# Designing a nanobody against a Nitrososphaerota response regulator

Target, a response regulator from Nitrososphaerota: MHIRWIGCLVLSGRLGSRLSNNDRIVSVVDDDIGTATLFHEALRQNIDGVLVFSFTDPVMAFEHFVENKENYALVIADLRMPGLNGLELLKKVKTSNPNVRTILMSAYNFEEDILFLKYMEEGIIDSTIEKPVTMNRLYQRVREELDVH

Starting nanobody, numbered sequentially along the chain: QVQLVESGGGLVQAGGSLRLSCAASRRISIFFAAAWFRQAPGKEREFVAKIQINTGDTTYGDSVKGRFTISRDKGKNTVYLQMDSLKPEDTAVYYCAASLMRGATASEETYDYWGQGTQVTVSS

Computed backbone of the complex, before any changes:
């Protein structure tokens, strides 16, 4: 419950009435506050032309996505989270807006996960990142996904 | 960790054929795409061919189109490059690459894993 309120840290004073039609949103969803904070600051400082929102609560992440659907460009979700896992979250996101890019992150070896393989084939997952990941690799992947036409 | 190991390189006369193999240490179904690149001495690495692992869809560089065929065997966790009608300008180190990104292109930056390369030498 308190994690949901902490997840609103992405409201680092930039959310609210300043979203324009040209704003591009990238979200990071990871229930580990340390990881979410690290990725938030890293992406905000290193990826041009985006607003970064980070969540430790995947339900809040989806609610924010729904409210801002037209501005969303990319959702980055960790696989293992309580309540709504990364596969479920990315399925909901992609079903609602097929144009939003989706990245699944995991320290877990998912080559035998039947649902993961299904979602790869169905286009629910646009790419994966295996943890641990260097910050340079994270920036590179985010830039590449944002440039997909 | 993923390791890619190329094999099948060697010396061949112009007009000949070679088949390169790229063995992966993990199931290749975890990749969206696999590709071959090559680098001739003193030149930048260039795109040769790409295959989408799930669909089998292929893309080729202009200089090899019609002569080279990329394929894969999910059961053997292997990607292949059949090279026919070889020319001296095909002489290069050939690299296998694999991507965790559906949108992988001819750009090297879209590939996550790389092999060490195998030498192909085509004599005139």
């Amino acid at each position: 419950m308190h994690i949901r309120w902490i997840g609103c840290l992405v409201l680092s004073g930039r959310l609210g009435s300043r979203l324009s039609n040209n704003d591009r949103i990238v979200s990071v969803v990871d229930d580990d506050i340390g990881t979410a904070t690290l990725f938030h600051e890293a992406l905000r400082q290193n990826i041009d032309g985006v607003l970064v929102f980070s969540f430790t609560d995947p339900v809040m992440a989806f609610e924010h996505f729904v409210e801002n659907k037209e501005n969303y460009a990319l959702v980055i979700a960790d696989l293992r989270m309580p309540g709504l896992n990364g596969l479920e979250l990315l399925k909901k996101v992609k079903t609602s807006n097929p144009n939003v890019r989706t990245i699944l992150m995991s320290a877990y070896n998912f080559e035998e996960d039947i649902l993961f393989l299904k979602y790869m084939e169905e286009g629910i997952i646009d790419s994966t990142i295996e943890k641990p990941v260097t910050m340079n690799r994270l920036y590179q992947r985010v830039r590449e996904e944002l440039d997909v036409h | 960790q993923v390791q890619l190991v190329e094999s099948g390189g060697g010396l061949v006369q112009a007009g000949g054929s070679l088949r390169l193999s790229c063995a992966a240490s993990r199931r290749i179904s975890i990749f969206f795409a696999a590709a071959w690149f090559r680098q001739a001495p003193g030149k930048e690495r260039e795109f040769v061919a790409k295959i989408q692992i799930n669909t089998g869809d292929t893309t080729y560089g202009d200089s090899v189109k019609g002569r080279f065929t990329i394929s894969r065997d999910k059961g053997k966790n292997t990607v292949y490059l059949q090279m026919d009608s070889l020319k001296p300008e095909d002489t290069a180190v050939y690299y296998c690459a694999a991507s965790l990104m559906r949108g992988a292109t001819a750009s090297e930056e879209t590939y996550d894993y790389w092999g060490q390369g195998t030498q192909v030498t085509v004599s005139s």

All structures and binding effects here are computational predictions, with no experimental measurements behind them.

## The target's acidic loops and neighboring strand

Binder R26, in CDR1, hydrogen-bonds to target N109 and forms a salt bridge with target E111. If R26H were made, would you expect a stronger or weaker binder?

Prediction: Weaker. H26 holds no steady contact, probably because histidine is too short and too seldom charged to pair with the glutamate. The starting sequence remains the working design.

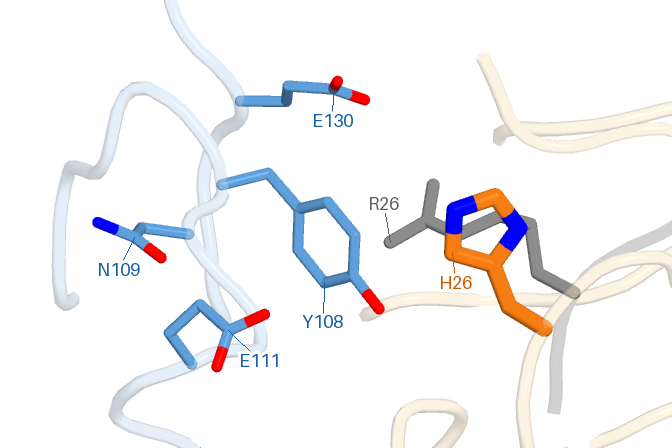
R26H near target N109 and E111, with the old side chain in gray, the new one in orange and target residues in blue. Dashes in these pictures mark polar contacts in a single prediction; the text follows the consensus of the predictions, so the two can differ.

Binder Y111, in CDR3, has no lasting contact with the target. What happens to binding if we go with Y111R?

Prediction: It gets much weaker, and no reliable pose emerges. The contacts do not explain this, though the tyrosine may support CDR3's shape. Y111 stays.

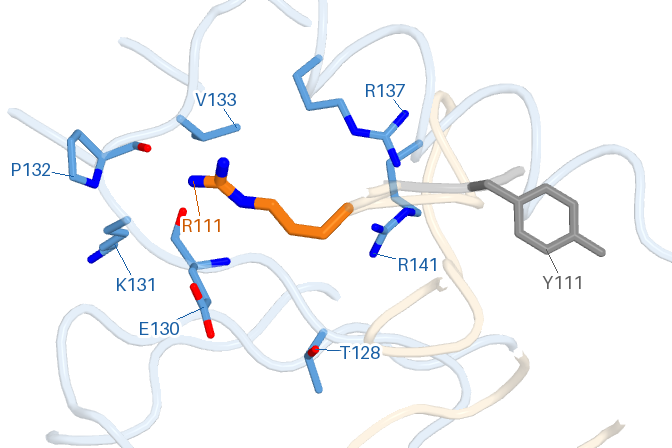
Y111R laid onto the earlier pose, near target E130, R137 and R141.

In CDR3, binder R102 pairs with target D126 through both a salt bridge and a backbone hydrogen bond. It also rests against target G123 and hydrogen-bonds to the backbone of M120 and I125. Will R102K let the binder engage the target more strongly?

Prediction: No, less strongly. Lysine keeps both links to D126 but loses the other three residues. In this pose, arginine's broad guanidinium group seems to offer more than charge, and R102 stays.

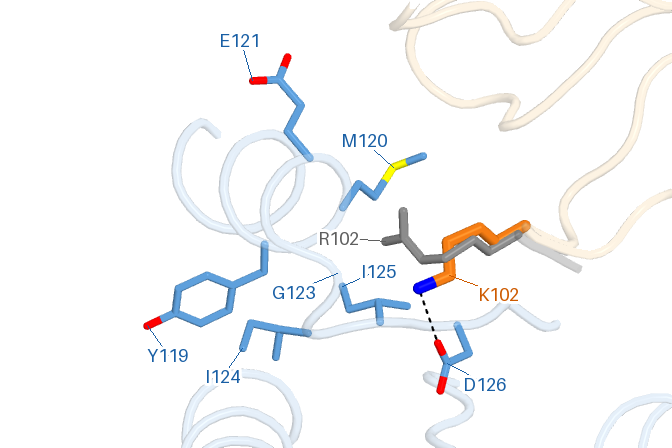
R102K beside target M120, G123, I125 and D126.

Binder S29, in CDR1, grazes target L117 and M120, while L100, in CDR3, packs against target T128 and shares a backbone hydrogen bond with it. Would S29R/L100W make a stronger or weaker binder?

Prediction: Weaker. R29 leans on L117, and W100 keeps leucine's contacts without adding a partner. A charge beside a hydrophobic patch or a bulky ring may be unwelcome, but the effects cannot be separated. Neither substitution is kept.

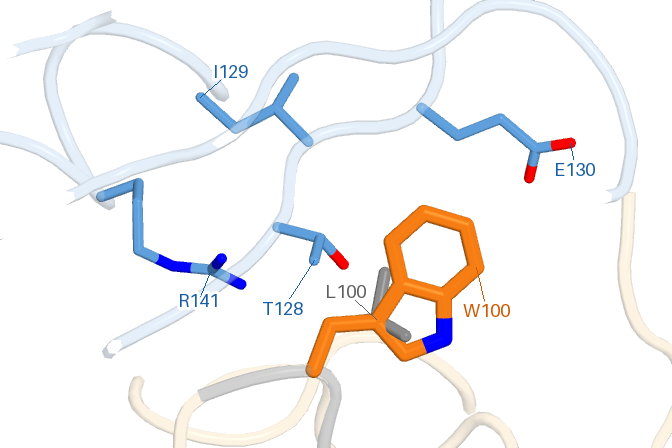
L100W beside target T128, E130 and R141.

## The middle of CDR3

Binder M101 lies against target S127 and the helix residues R141, E144 and E145, while its neighbor R102 holds target D126. What happens to binding with M101W/R102S?

Prediction: It weakens sharply, with no dependable pose. Tryptophan may crowd the helix and serine cannot form the salt bridge, so either could be responsible. The working design is unchanged.

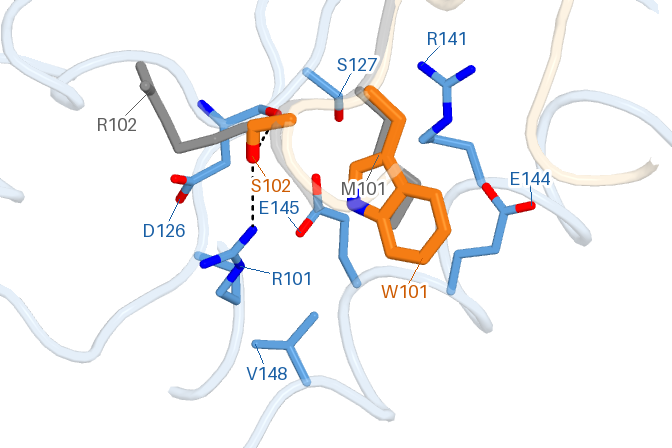
M101W/R102S near target D126, S127, R141, E144 and E145.

Binder M101 has those same packing partners, and G103 has no steady contact. Will M101L/G103S let the binder engage more strongly?

Prediction: No, about as strongly. L101 preserves the packing, and S103 brushes target R101 and V148. Binder R102 loses its bonds to target M120 and I125 and sits near the positive charges of target K94 and R101. Small gains and losses may cancel, and the mutant is not adopted.

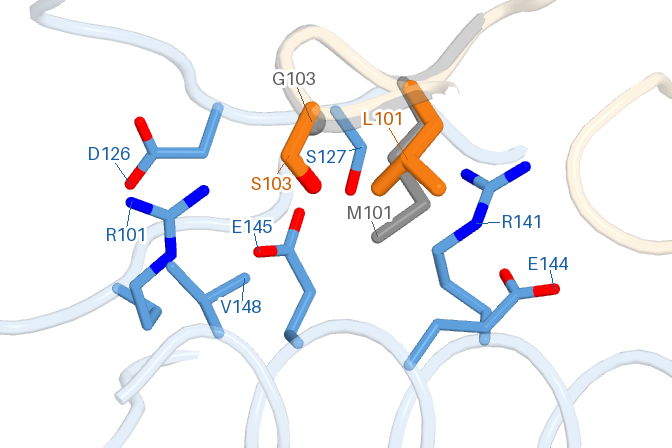
M101L/G103S near target R101, S127, E144, E145 and V148.

Binder R102 grips the target around D126, whereas binder Y111 has no regular partner. If R102F/Y111E were made, would you expect a stronger or weaker binder?

Prediction: Neither; comparable to before, but in a different pose. F102 packs against target F55, D57 and M60 and makes backbone hydrogen bonds with target S54 and T56. Binder E111 has no steady contact. The tie therefore does not show that the original site accepts phenylalanine, and the working design stands.

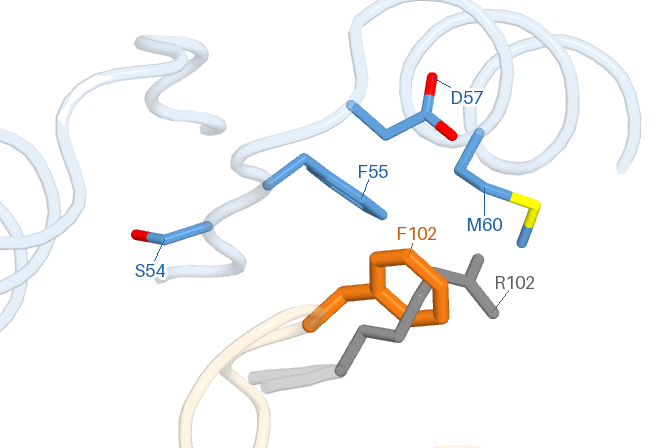
R102F near target S54, F55, D57 and M60, with the old binder laid onto the new pose.

Binder L100 and R102 make backbone hydrogen bonds with target T128 and D126, and their side chains pack against the same residues. What happens to binding if we go with L100N/R102V?

Prediction: It gets far weaker, and the binder cannot be placed with confidence. Both side chains lose bulk and position 102 loses its charge, so backbone pairing alone may be insufficient. Both substitutions are dropped.

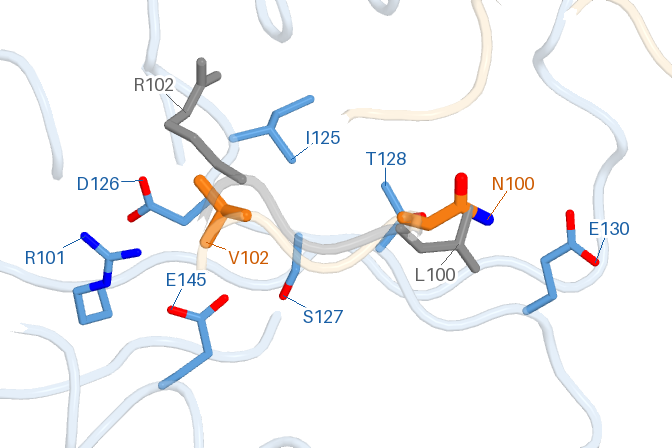
L100N/R102V laid onto the earlier pose, near target D126, S127 and T128.

Binder R26 and R102 form salt bridges with target E111 and D126, respectively. Will R26S/R102I strengthen the binder's hold?

Prediction: No, it holds far less strongly, with no convincing pose. Removing two charge pairs at once is a plausible cause, although their shares are unknown. Both arginines stay.

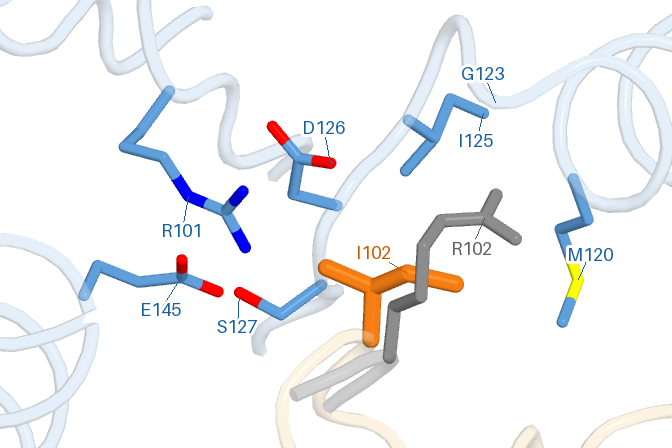
R102I laid onto the earlier pose, near target M120, I125 and D126.

## CDR1 and the CDR3 residues along the strand

In CDR1, binder R27 rests on target E111, and F32 covers target M120, I125, D126 and S127. Would R27N/F32I give a stronger or weaker binder?

Prediction: Much weaker, without a trustworthy pose. Isoleucine may cover this patch less well than a flat ring, but the mutant also removes a positive charge beside an acidic loop. Neither substitution goes forward.

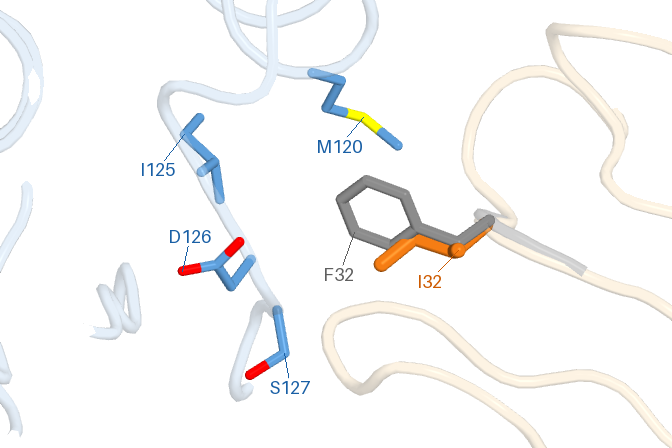
F32I laid onto the earlier pose, near target M120, I125, D126 and S127.

Binder L100 meets the target's strand at T128, through packing and a backbone hydrogen bond. What happens to binding with L100R?

Prediction: It improves. R100 keeps both contacts and adds a salt bridge to target E130. Arginine's long stem apparently does leucine's job while its tip reaches a charge that tryptophan could not pair with. This mutant becomes the working design.

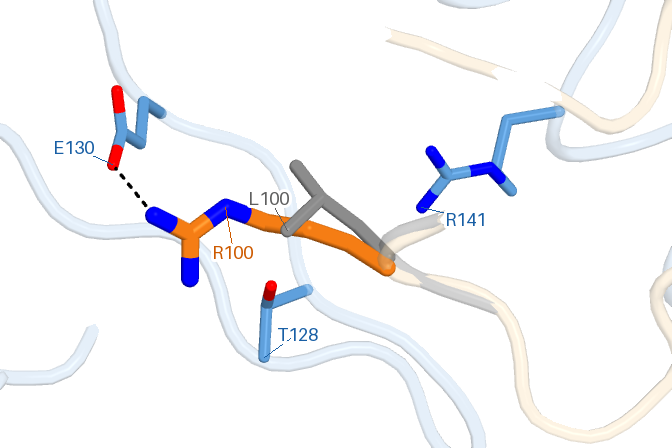
L100R beside target T128, E130 and R141.

Binder R26 now packs against target E111 as well as bridging to it, and M101 still contacts target S127, R141, E144 and E145. Will R26H/M101L let the binder engage more strongly?

Prediction: No, less strongly. H26 only skims E111, whereas L101 retains methionine's partners. Since R26H alone was also unfavorable, the lost salt bridge is the likelier cause. The mutant is set aside.

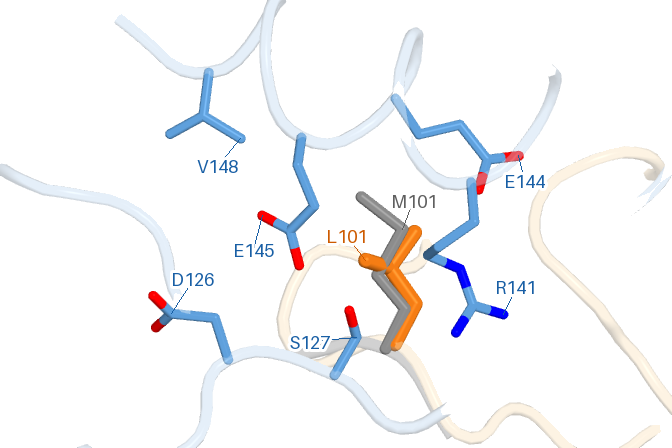
M101L near target S127, R141, E144 and E145.

In the working design, binder R27 lightly touches target E111 and E112, and F32 packs against target M120 and D126. If R27Y/F32N were made, would you expect a stronger or weaker binder?

Prediction: Far weaker, with no reliable placement. Small, polar asparagine seems a poor cover for methionine, but positions 27 and 32 again change together, so neither can be singled out. R27 and F32 remain.

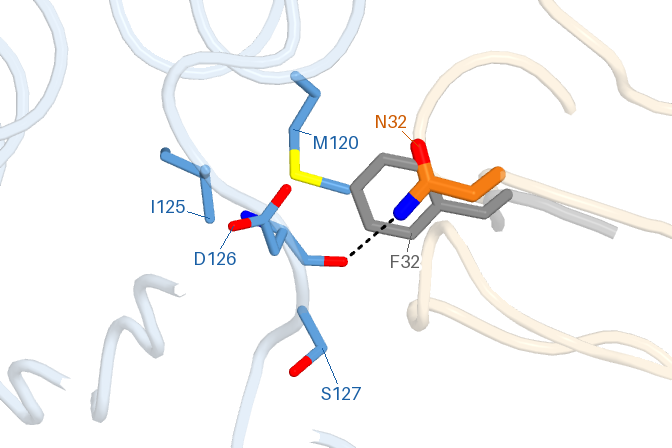
F32N near target M120, I125, D126 and S127.

Binder S29 makes only glancing contact with target L117 and M120, and G103 has no steady partner. What happens to binding if we go with S29L/G103S?

Prediction: It improves. L29 still only grazes its neighbors, while S103 hydrogen-bonds to target R101 and packs against V148. Binder F32 regains target I125, and M101 loses target R141. The serine's hydroxyl offers an explanation, but G103S brought no net gain alongside M101L, so the credit belongs to the pair. Both join the working design.

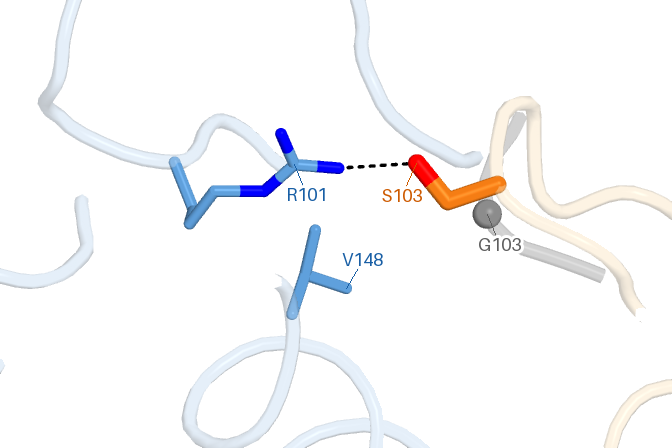
G103S beside target R101 and V148.

Binder R26 now forms salt bridges with target E111 and E130, while R100 bridges to E130 and lies against T128. Will R26K/R100P let the binder engage more strongly?

Prediction: No, far less strongly. K26 touches E111 without either salt bridge, and P100 keeps only the backbone bond to T128. Binder F32 also loses target I125 and S127. New contacts from binder M101 to target R141 and binder Y113 to target E130 apparently cannot replace the lost charge pairs and packing. The arginines are retained.

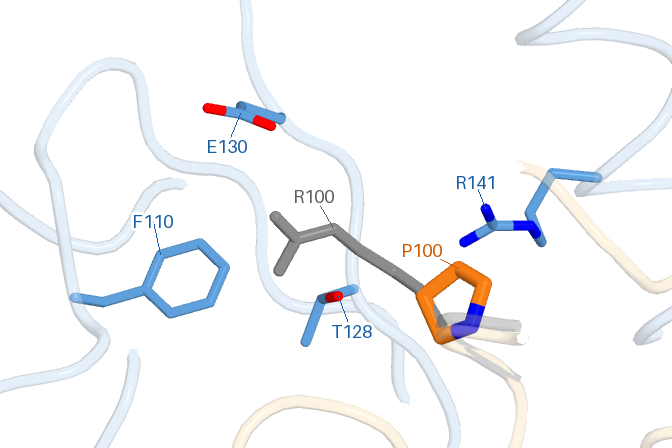
R100P near target T128, E130 and R141.

## The helix bearing target E144

Binder T55, in CDR2, has no steady contact, and T110, in CDR3, just reaches target E144. Would T55S/T110H make a stronger or weaker binder?

Prediction: Stronger. S55 still has no partner, but H110 packs against E144, and binder M101 trades target S127 for R141. The larger ring may fit the helix better, though an indirect effect of T55S cannot be excluded. Both enter the working design.

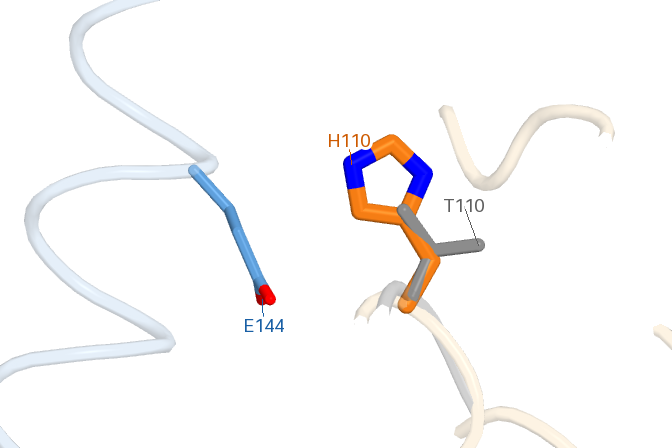
T110H beside target E144.

Binder M101 now packs against target R141, E144 and E145. What happens to binding with M101N?

Prediction: It gets weaker. N101 hydrogen-bonds to E144 and touches target S127, but gives up the packing along the helix. Nonpolar contact with the stems of these charged residues, which leucine preserved, seems worth more than the new bond. M101 stays.

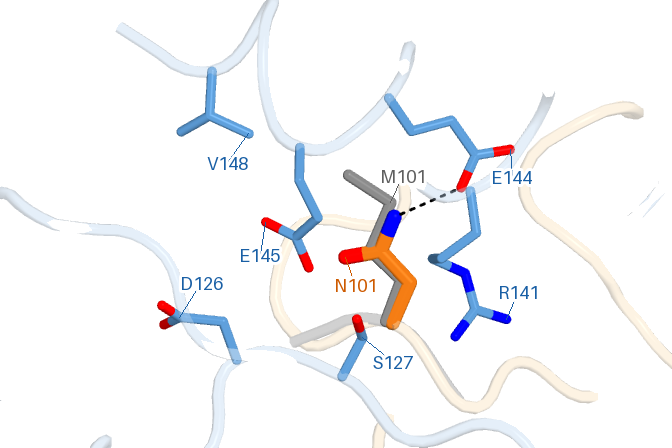
M101N near target S127, R141, E144 and E145.

## What this target wants from a binder

The best design carries S29L/T55S/L100R/G103S/T110H. It has a confidently modelled interface and is predicted to bind far better than the start.

Final sequence: QVQLVESGGGLVQAGGSLRLSCAASRRILIFFAAAWFRQAPGKEREFVAKIQINSGDTTYGDSVKGRFTISRDKGKNTVYLQMDSLKPEDTAVYYCAASRMRSATASEEHYDYWGQGTQVTVSS

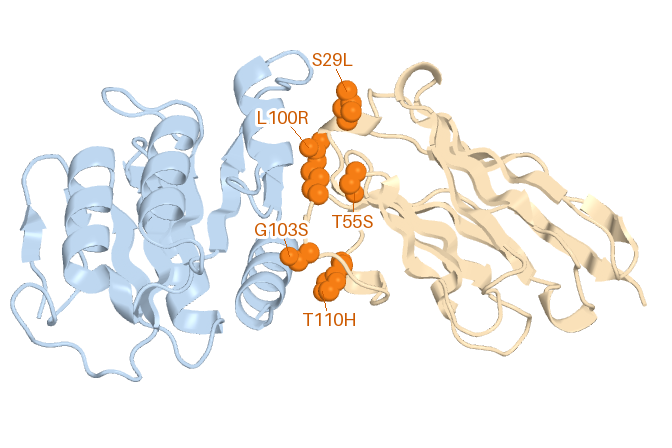
The whole final complex, with the target in pale blue, the binder in pale orange and side chains that differ from the start as orange spheres.

The predictions favor a CDR3 that pairs its backbone with target D126 and T128 and presents arginines at binder positions 100 and 102, which reach target E130 and D126. Between them, position 101 suits a flexible, nonpolar side chain such as methionine, lying along the target's helix. Leucine keeps similar contacts there without a demonstrated advantage.

In CDR1, they favor arginine at 26 for target E111 and E130. In the final model, binder R27 bridges to target E112 and F32 covers the patch around target M120 and I125, although neither was tested separately. At the edges, binder S103 meets target R101 and V148, and H110 meets target E144, each having arrived with a second substitution. Binder D112, never varied, pairs with target R141.

The predictions argue against histidine at binder position 26, lysine at 102 and asparagine at 101, and against removing several charged or packing contacts together. They also disfavor arginine in place of binder Y111, a reminder that a residue with no steady target contact can still matter.